The target is a bacterial transcription factor of the ArsR/SmtB family.

Target sequence: MSHAPALTDREMTAIGKALADPRRFRMLREIAVAGTLCCQEMRATHPVSAATISHHMKELEAAGLVEIVRQGKFALLRFRQDTMQRYLGQLTGAFGAPLESCDD

Starting antibody Fv, numbered sequentially along each chain: VH: DVQLQESGPSLVKPSQTLSLTCSVTGDSITRGWWSWIRKFPGNRLEYMGFVSAYGGTAYNPSLKSRISITRDTSKNQYYLDLNSVTTEDTATYYCANHNMDYWGQGTLVTVSA VL: DIVLTQSPATLSVTPGNSVSLSCRASQSIDKLLHWYQQKSHESPRLLIKYASTLESGIPSRFSGSGSGTDFTLSINSVETEDFGMYFCQQRRDQPKTFGGGTKLEIK

In silico complex, binder last:
């Protein structure tokens, strides 16, 4: 049935924690919408320290939501759509189907 | 099926502000990163800058404080303002998404007295 | 700024033959290079992402290769619709600079 194993409770919790910070959520959405970002683009769009950005990127990487491809001093940030789709699928299975469009 | 279309004046006098609009259809601008690019006579392309999904911006340093990219999410439009133009700003201006797989048709802006 | 040098400036080819276009970066950009085609009176069209990934809808006769500073766009069996300008763009550093272009024209 599924082509990938279900996320464990531990993995589900890690993703939930990673998504809970509003700033980190915005950073993740920026990466997801872009597909791939270089670290300079992330820094240019978020008015926080480089250390704060690095912290949030590590949290997203640890949750499996972002891949960080390092090349010397430069890093690419890639959205892990596969992880997000597995997470959303397990939430849907646990809590039922989403409401239809009538709830604008 | 994202579509972009530039609009604005085709002629601007030196020292004025060049103001262009990019109208986006097929998706919300809050779900993308959006760029301005220009092509000079002689086929030289210049990346001008972007606005992100949450409204953050970054600009080409060669344009310094002359450039501003803004957006109106209720109109699904984003804008280019380029101040204090000279004849060297004569170019075809394009809007595009971040990955540059969707481009507007381009609009020629001539800066002339 | 990272400078991209494209060569040759103009390349004349008979349809059916294959060509290679060069883009050289002034410093390493890893694989962070895109290729675009622009025909007369049209907007640029993305061909190749990240040095070698073919954009959806682009014919398979187009391919890209390279990493670091030296990059190549190859067109196997050029068709009449392929004539026009070709630009490389680096995406490692702001500003995302373009090369000067190569004009592909009929021989």
């Amino acid at each position: 049935m599924s082509h990938a194993p279900a996320l464990t409770d531990r993995e589900m919790t890690a993703i939930g924690k990673a998504l809970a910070d509003p700033r980190r959520f915005r950073m993740l959405r920026e990466i997801a919408v872009a597909g791939t970002l270089c670290c300079q683009e992330m820094r240019a769009t978020h008015p926080v320290s480089a250390a704060t950005i690095s912290h949030h990127m590590k949290e997203l990487e640890a949750a499996g939501l972002v891949e960080i491809v390092r090349q010397g001093k430069f890093a690419l940030l890639r959205f892990r759509q596969d992880t997000m789709q597995r997470y959303l699928g397990q939430l849907t299975g646990a809590f039922g189907a989403p409401l239809e469009s009538c709830d604008d | 099926d994202v579509q972009l279309q530039e609009s604005g004046p085709s002629l601007v006098k030196p020292s004025q502000t060049l103001s262009l609009t990019c109208s986006v259809t097929g998706d919300s601008i809050t779900r993308g990163w959006w760029s301005w690019i220009r092509k000079f006579p002689g086929n030289r392309l210049e990346y001008m800058g972007f606005v992100s999904a949450y409204g953050g911006t970054a600009y080409n340093p060669s344009l310094k404080s002359r450039i501003s990219i803004t957006r109106d999410t209720s109109k699904n439009q984003y804008y280019l303002d380029l101040n204090s133009v000279t004849t060297e700003d004569t170019a075809t201006y394009y809007c595009a998404n971040h990955n540059m797989d969707y481009w507007g048709q381009g609009t020629l802006v001539t800066v002339s007295a | 700024d990272i400078v991209l040098t494209q060569s040759p400036a103009t390349l004349s080819v008979t349809p059916g033959n294959s060509v290679s276009l060069s883009c050289r970066a002034s410093q390493s950009i890893d694989k962070l290079l895109h290729w675009y085609q622009q025909k007369s009176h049209e907007s640029p069209r993305l061909l190749i992402k990240y040095a070698s990934t073919l954009e959806s809808g682009i014919p398979s006769r187009f391919s890209g290769s390279g990493s670091g500073t030296d990059f190549t766009l190859s067109i196997n069996s050029v068709e009449t619709e392929d004539f026009g300008m070709y630009f490389c763009q680096q995406r490692r550093d702001q500003p995302k600079t373009f090369g000067g272009g190569t004009k592909l024209e009929i021989k």

All structures and binding outcomes here come from prediction, not from measurement.

The first variant combines heavy-chain His98Phe in CDR-H3 with light-chain Arg92Met in CDR-L3. The histidine rests against target Ala34, and the arginine against target Phe74. Computed binding goes up, and this variant becomes the template, the best design so far and the base for further swaps. Phe98 extends to target Leu37 and Glu41, while Met92 adds target Gln71 and Leu76. Both nonpolar side chains probably cover greasy surface better, though their shares of the gain cannot be separated.

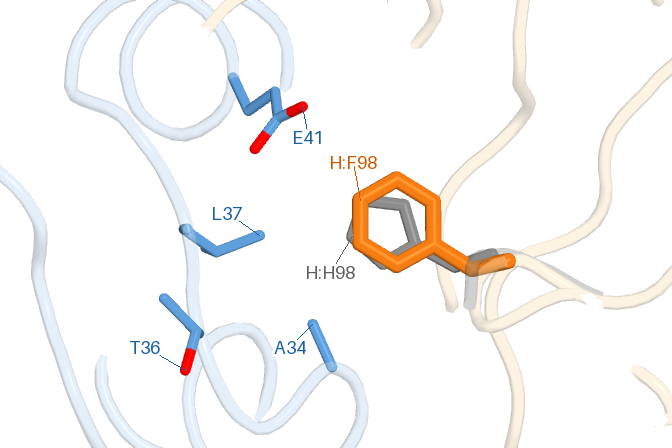
Heavy-chain His98Phe near target Ala34, Leu37 and Glu41, with the old side chain gray, the new one orange and target residues blue. The close-ups each come from a single predicted structure, whose polar contacts are dashed; the discussion ignores those that don't recur across predictions.

Next come heavy-chain Phe50Glu and Tyr54His, both in CDR-H2, and light-chain Asp30His in CDR-L1. Phe50 touches target Glu41, Tyr54 lies along target Arg26, Arg29 and Glu30, and Asp30 meets target Gln71. The variant ranks far lower. No reliable binding arrangement emerges, so there are no new contacts to read. A glutamate beside target Glu41 could be repelled, but any of the swaps may contribute.

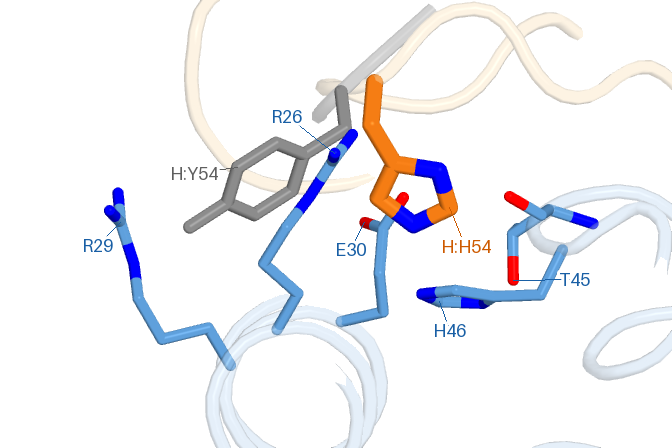
Heavy-chain Tyr54His, laid onto the template's pose, with target Arg26, Arg29 and Glu30.

Heavy-chain Ala53Leu enlarges a CDR-H2 residue that touches target Val33 and hydrogen-bonds through its backbone to target Glu30. Predicted affinity is higher, and Leu53 joins the template. The leucine lies across target Arg29, Glu30 and Val33. Long charged side chains have nonpolar stems, and covering these along with the valine plausibly outweighs the hydrogen bonds to target Glu30 that are lost.

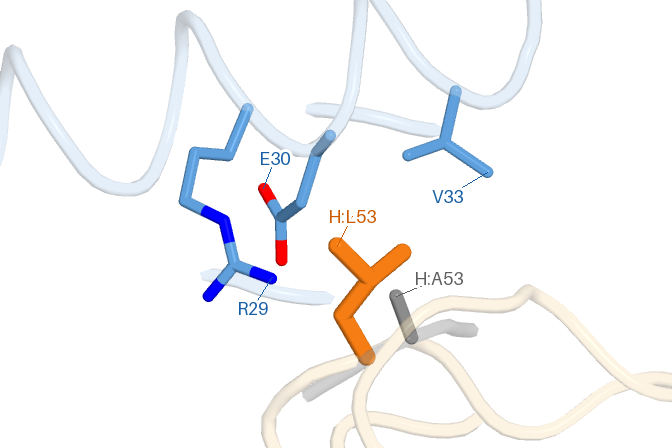
Heavy-chain Ala53Leu beside target Arg29, Glu30 and Val33.

One position back, heavy-chain Ser52Tyr replaces a serine that hydrogen-bonds to target Glu30 and sits against target Thr45. Predicted binding is much weaker, and the antibody no longer has a dependable placement. Tyrosine also has a hydroxyl, but carries it on a bulky ring for which there is probably no room.

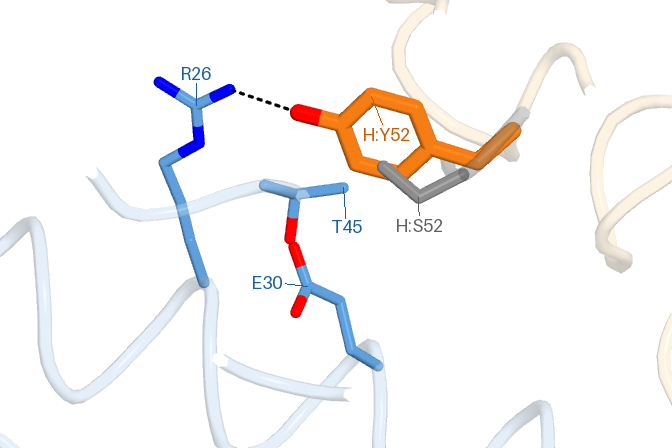
Heavy-chain Ser52Tyr with target Arg26, Glu30 and Thr45.

Heavy-chain Tyr54His is now tried alone. In the current template, the tyrosine covers target Arg26, Arg29 and Glu30 and hydrogen-bonds to Arg29. Computed binding goes down sharply. Histidine still meets target Arg26 and Glu30 but loses Arg29 altogether, suggesting that this site needs the reach of the larger ring and its hydroxyl.

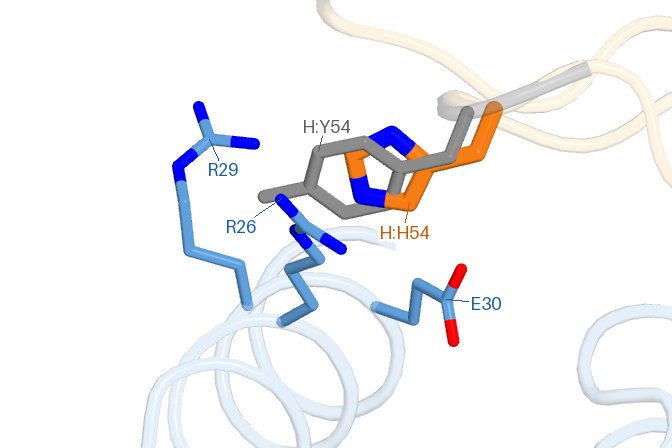
Heavy-chain Tyr54His with target Arg26, Arg29 and Glu30.

Light-chain Asp30Leu exchanges an acid lying against target Gln71 for a hydrocarbon of similar shape. The variant ranks about level with the template, which keeps its aspartate. Leucine makes the same contact, so charge seems to matter little here.

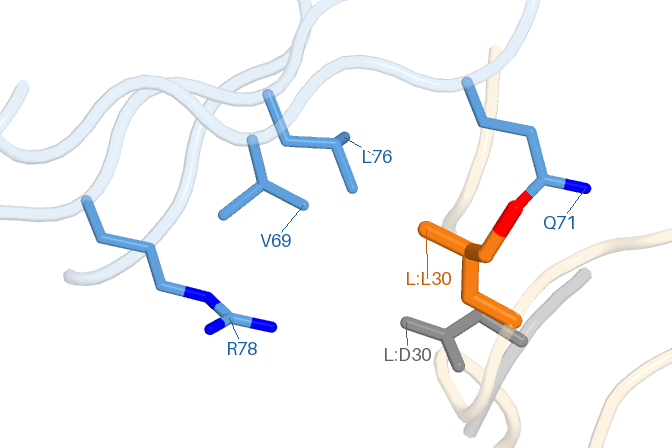
Light-chain Asp30Leu near target Val69, Gln71 and Leu76.

Heavy-chain Leu53Ala and light-chain Met92Arg together restore two starting residues. Leu53 covers target Arg29, Glu30 and Val33, and Met92 covers target Gln71, Phe74 and Leu76. Predicted affinity is much lower. Ala53 retains only a backbone hydrogen bond to target Glu30, and Arg92 touches only target Phe74. Lost nonpolar coverage is the likely cause. The leucine has already helped on its own, and the size of the drop suggests, without proving, that the methionine matters too.

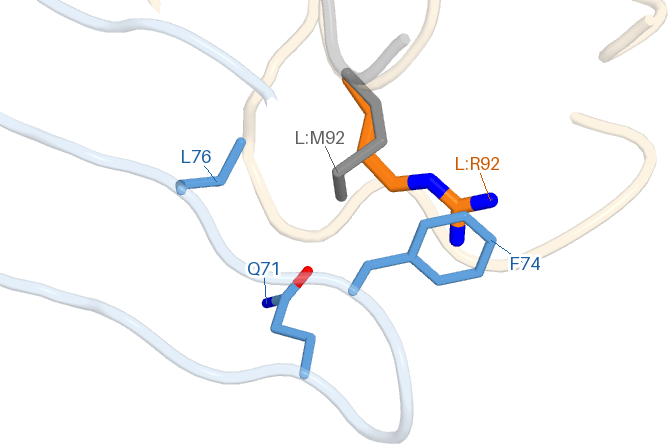
Light-chain Met92Arg with target Gln71, Phe74 and Leu76.

Heavy-chain Leu53Asp puts a charge where leucine spans target Arg29, Glu30 and Val33. This design ranks far below the template. Aspartate forms a salt bridge with target Arg29, but also comes close to the like charge of Glu30 and gives up Val33. Heavy-chain Trp33 loses its hold on target Val33 and Ala34 as well. The salt bridge apparently cannot pay for the repulsion and the uncovered surface.

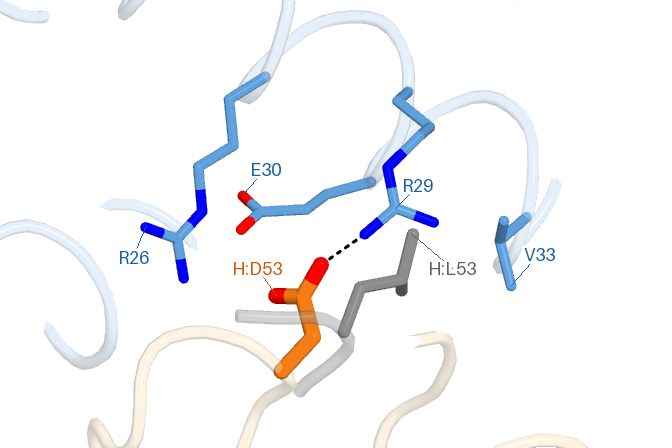
Heavy-chain Leu53Asp among target Arg26, Arg29, Glu30 and Val33.

Further along CDR-H2, heavy-chain Gly56Asp adds a side chain to a residue that only grazes target Thr45. Computed binding hardly moves, and the glycine stays. Asp56 leans on target Thr45 and forms a salt bridge with Arg26, but it too lies near Glu30. Attraction and repulsion may roughly cancel.

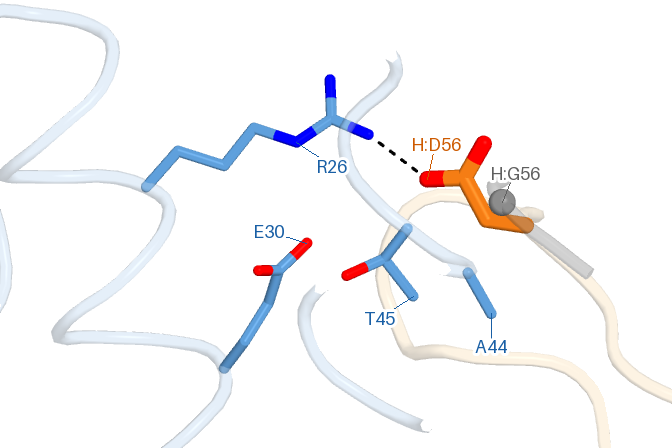
Heavy-chain Gly56Asp with target Arg26, Glu30 and Thr45.

The next variant combines heavy-chain Phe50Met, Ser52Arg and Leu53Phe. In the template, Phe50 contacts target Glu41 and Thr45, Ser52 hydrogen-bonds to target Glu30, and Leu53 covers target Arg29, Glu30 and Val33. Predicted binding is far weaker, and the complex cannot be modelled with confidence. Crowding at position 52 would fit the tyrosine result, although the other swaps cannot be cleared.

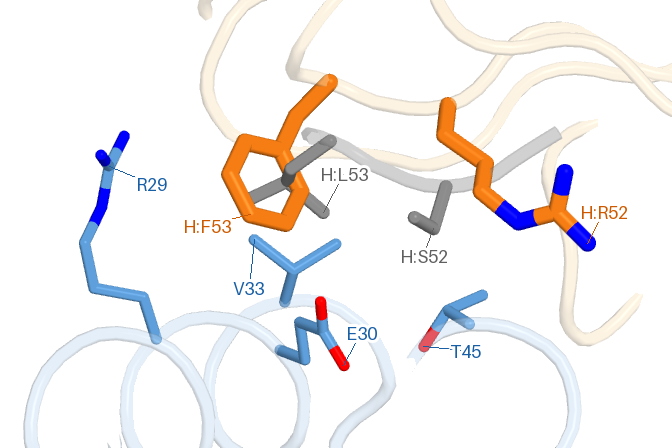
Heavy-chain Leu53Phe and Ser52Arg with target Arg29, Glu30, Val33 and Thr45.

Heavy-chain Arg31Phe, Tyr54Leu and Asn99Asp alter all three heavy-chain loops. Arg31 just brushes target Arg29 and Val33, Tyr54 has its ring contacts and hydrogen bond at target Arg29, and Asn99 hydrogen-bonds to the backbone of target Ala34. The variant ranks much lower, with no trustworthy pose to inspect. Losing the tyrosine is a reasonable suspect, given the histidine result. Aspartate also lacks asparagine's side-chain hydrogen-bond donor, which could add to the cost.

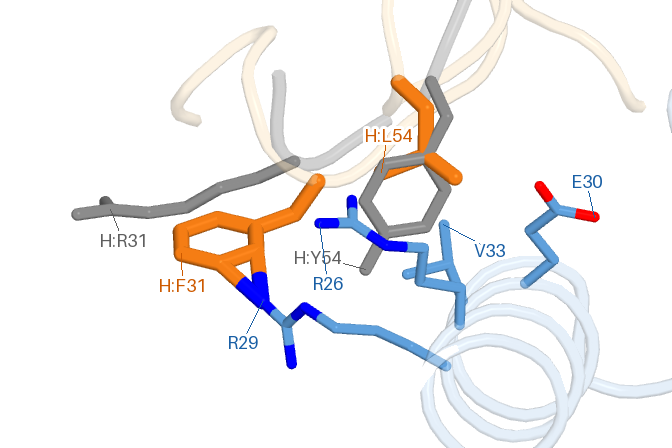
Heavy-chain Tyr54Leu and Arg31Phe with target Arg26, Arg29, Glu30 and Val33.

Heavy-chain Arg31Trp changes only that CDR-H1 arginine, at the fringe of target Arg29 and Val33. Computed binding goes down. The tryptophan settles against target Arg29 and no established contact is lost, so the contacts do not explain the decline.

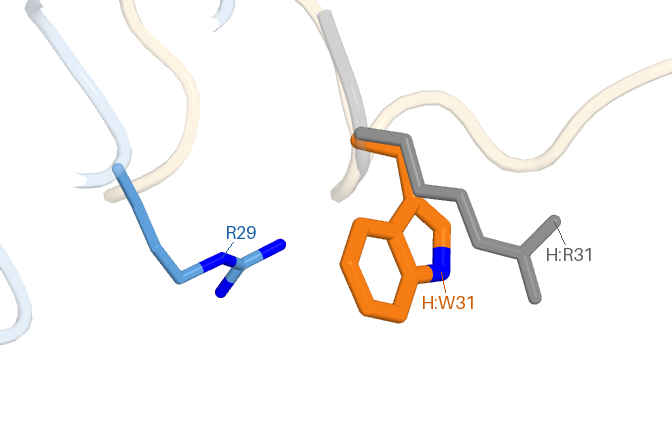
Heavy-chain Arg31Trp next to target Arg29.

Heavy-chain Phe98Thr comes with light-chain Asp93Phe in CDR-L3. Phe98 lies against target Ala34, Leu37 and Glu41, and Asp93 against target Phe74. Predicted affinity is far lower. Thr98 makes no consistent contact, and neighboring heavy-chain Asn99 loses its hydrogen bond to target Ala34. Phe93 touches target Phe74, but light-chain Met92 no longer does. Removing the ring at 98 probably leaves a gap, and the added ring at 93 may also disturb its loop.

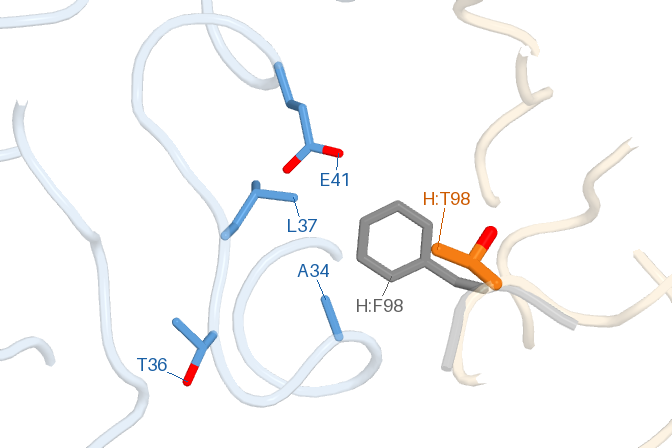
Heavy-chain Phe98Thr with target Ala34, Leu37 and Glu41.

Heavy-chain Phe50Ser and Gly56Ser are joined by light-chain Asp93Glu. Phe50 contacts target Glu41 and Thr45, Gly56 skims target Thr45, and Asp93 meets target Phe74. Computed binding falls steeply. Ser50 has no lasting contact with the target, whereas Ser56 gains a hydrogen bond to the backbone of target Thr45 and Glu93 still touches target Phe74. The missing ring at 50 is the likeliest cause, though that swap is not tested alone.

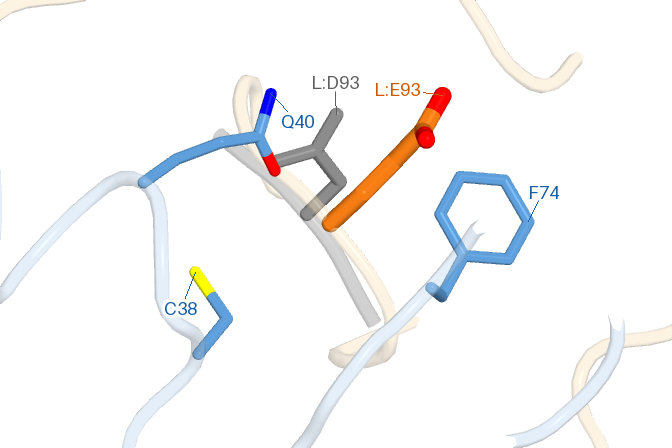
Light-chain Asp93Glu near target Cys38, Gln40 and Phe74.

Light-chain Asp93Ser shortens and neutralizes the residue beside target Phe74. Predicted binding is essentially unchanged, so the template stands. Serine preserves the contact, which implies that the carboxylate contributes little.

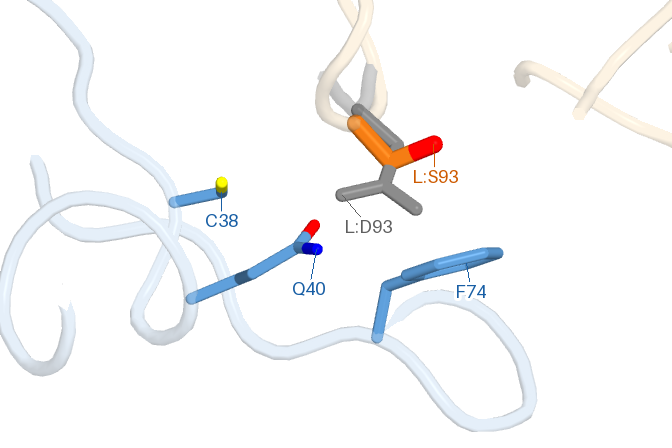
Light-chain Asp93Ser near target Cys38, Gln40 and Phe74.

Heavy-chain Trp33Leu in CDR-H1 is combined with light-chain Leu32Glu in CDR-L1 and light-chain Asp93Ala. Trp33 spreads over target Glu30, Val33, Ala34, Leu37 and Thr45 and hydrogen-bonds to the backbone of Glu30. Leu32 touches target Leu76, and Asp93 touches target Phe74. The variant ranks higher, and all three swaps enter the template.

Leu33 keeps only target Val33, while Ala93 stays against target Phe74. Glu32 retains target Leu76 and adds a salt bridge with target Arg78. Nearby, heavy-chain Leu53 gains a backbone hydrogen bond to target Glu30, and light-chain Tyr50 meets target Thr36. The salt bridge is a plausible source of the gain, but no swap is isolated, and the smaller residue at 33 may be either helpful or merely tolerated.

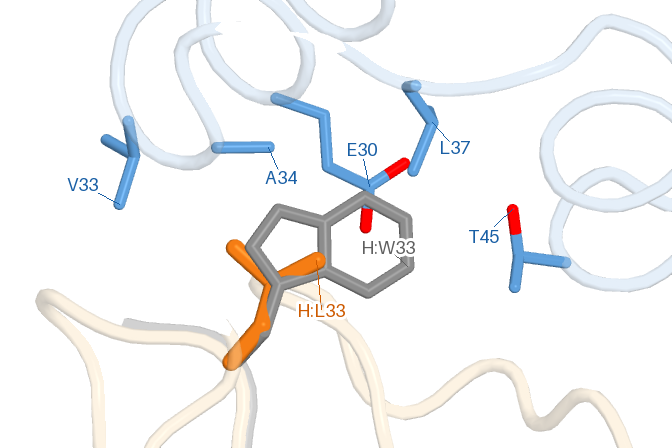
Heavy-chain Trp33Leu with target Glu30, Val33, Ala34, Leu37 and Thr45.

This last template is the best design overall, with a confidently modelled interface and much stronger predicted binding than the start. It carries heavy-chain Trp33Leu, Ala53Leu and His98Phe, and light-chain Leu32Glu, Arg92Met and Asp93Ala.

Final sequence: VH: DVQLQESGPSLVKPSQTLSLTCSVTGDSITRGLWSWIRKFPGNRLEYMGFVSLYGGTAYNPSLKSRISITRDTSKNQYYLDLNSVTTEDTATYYCANFNMDYWGQGTLVTVSA VL: DIVLTQSPATLSVTPGNSVSLSCRASQSIDKELHWYQQKSHESPRLLIKYASTLESGIPSRFSGSGSGTDFTLSINSVETEDFGMYFCQQRMAQPKTFGGGTKLEIK

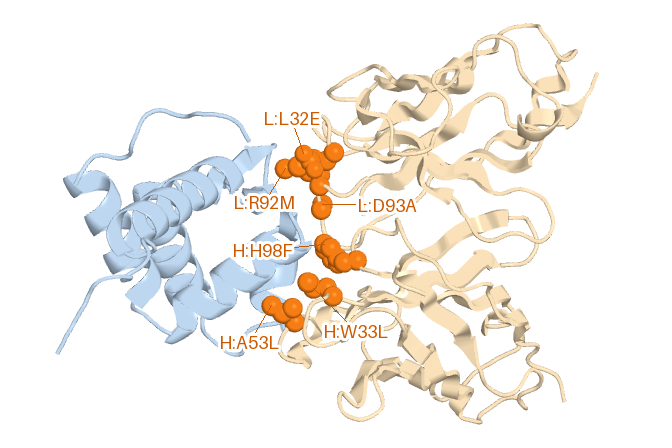
The final complex, with the target pale blue, the antibody pale orange and the side chains that differ from the start as orange spheres.

Against the target's helical stretch from Arg26 to Val33, the predictions favor a closely fitted CDR-H2. That means a small hydrogen-bonding serine at heavy-chain 52, a nonpolar leucine at 53, and a tyrosine at 54 that reaches target Arg29. They also favor phenylalanine at heavy-chain 98, over target Ala34 and Leu37, and at heavy-chain 50, over target Glu41 and Thr45, although the evidence for both comes from combined swaps.

On the target's strands, the favored arrangement is methionine at light-chain 92 across target Gln71, Phe74 and Leu76, with glutamate at light-chain 32 pairing with target Arg78, again from combined swaps. Light-chain Lys96 forms a salt bridge with target Glu41 in both the starting and final designs, but is never varied. Light-chain 30 accepts aspartate or leucine, and light-chain 93 accepts small residues.

The predictions argue against bulk at heavy-chain 52, tryptophan at heavy-chain 31, and giving up the rings at heavy-chain 50, 54 and 98. They also give no reason to place an acid near target Glu30: even with a salt bridge to a neighboring target arginine, computed binding stays level at best.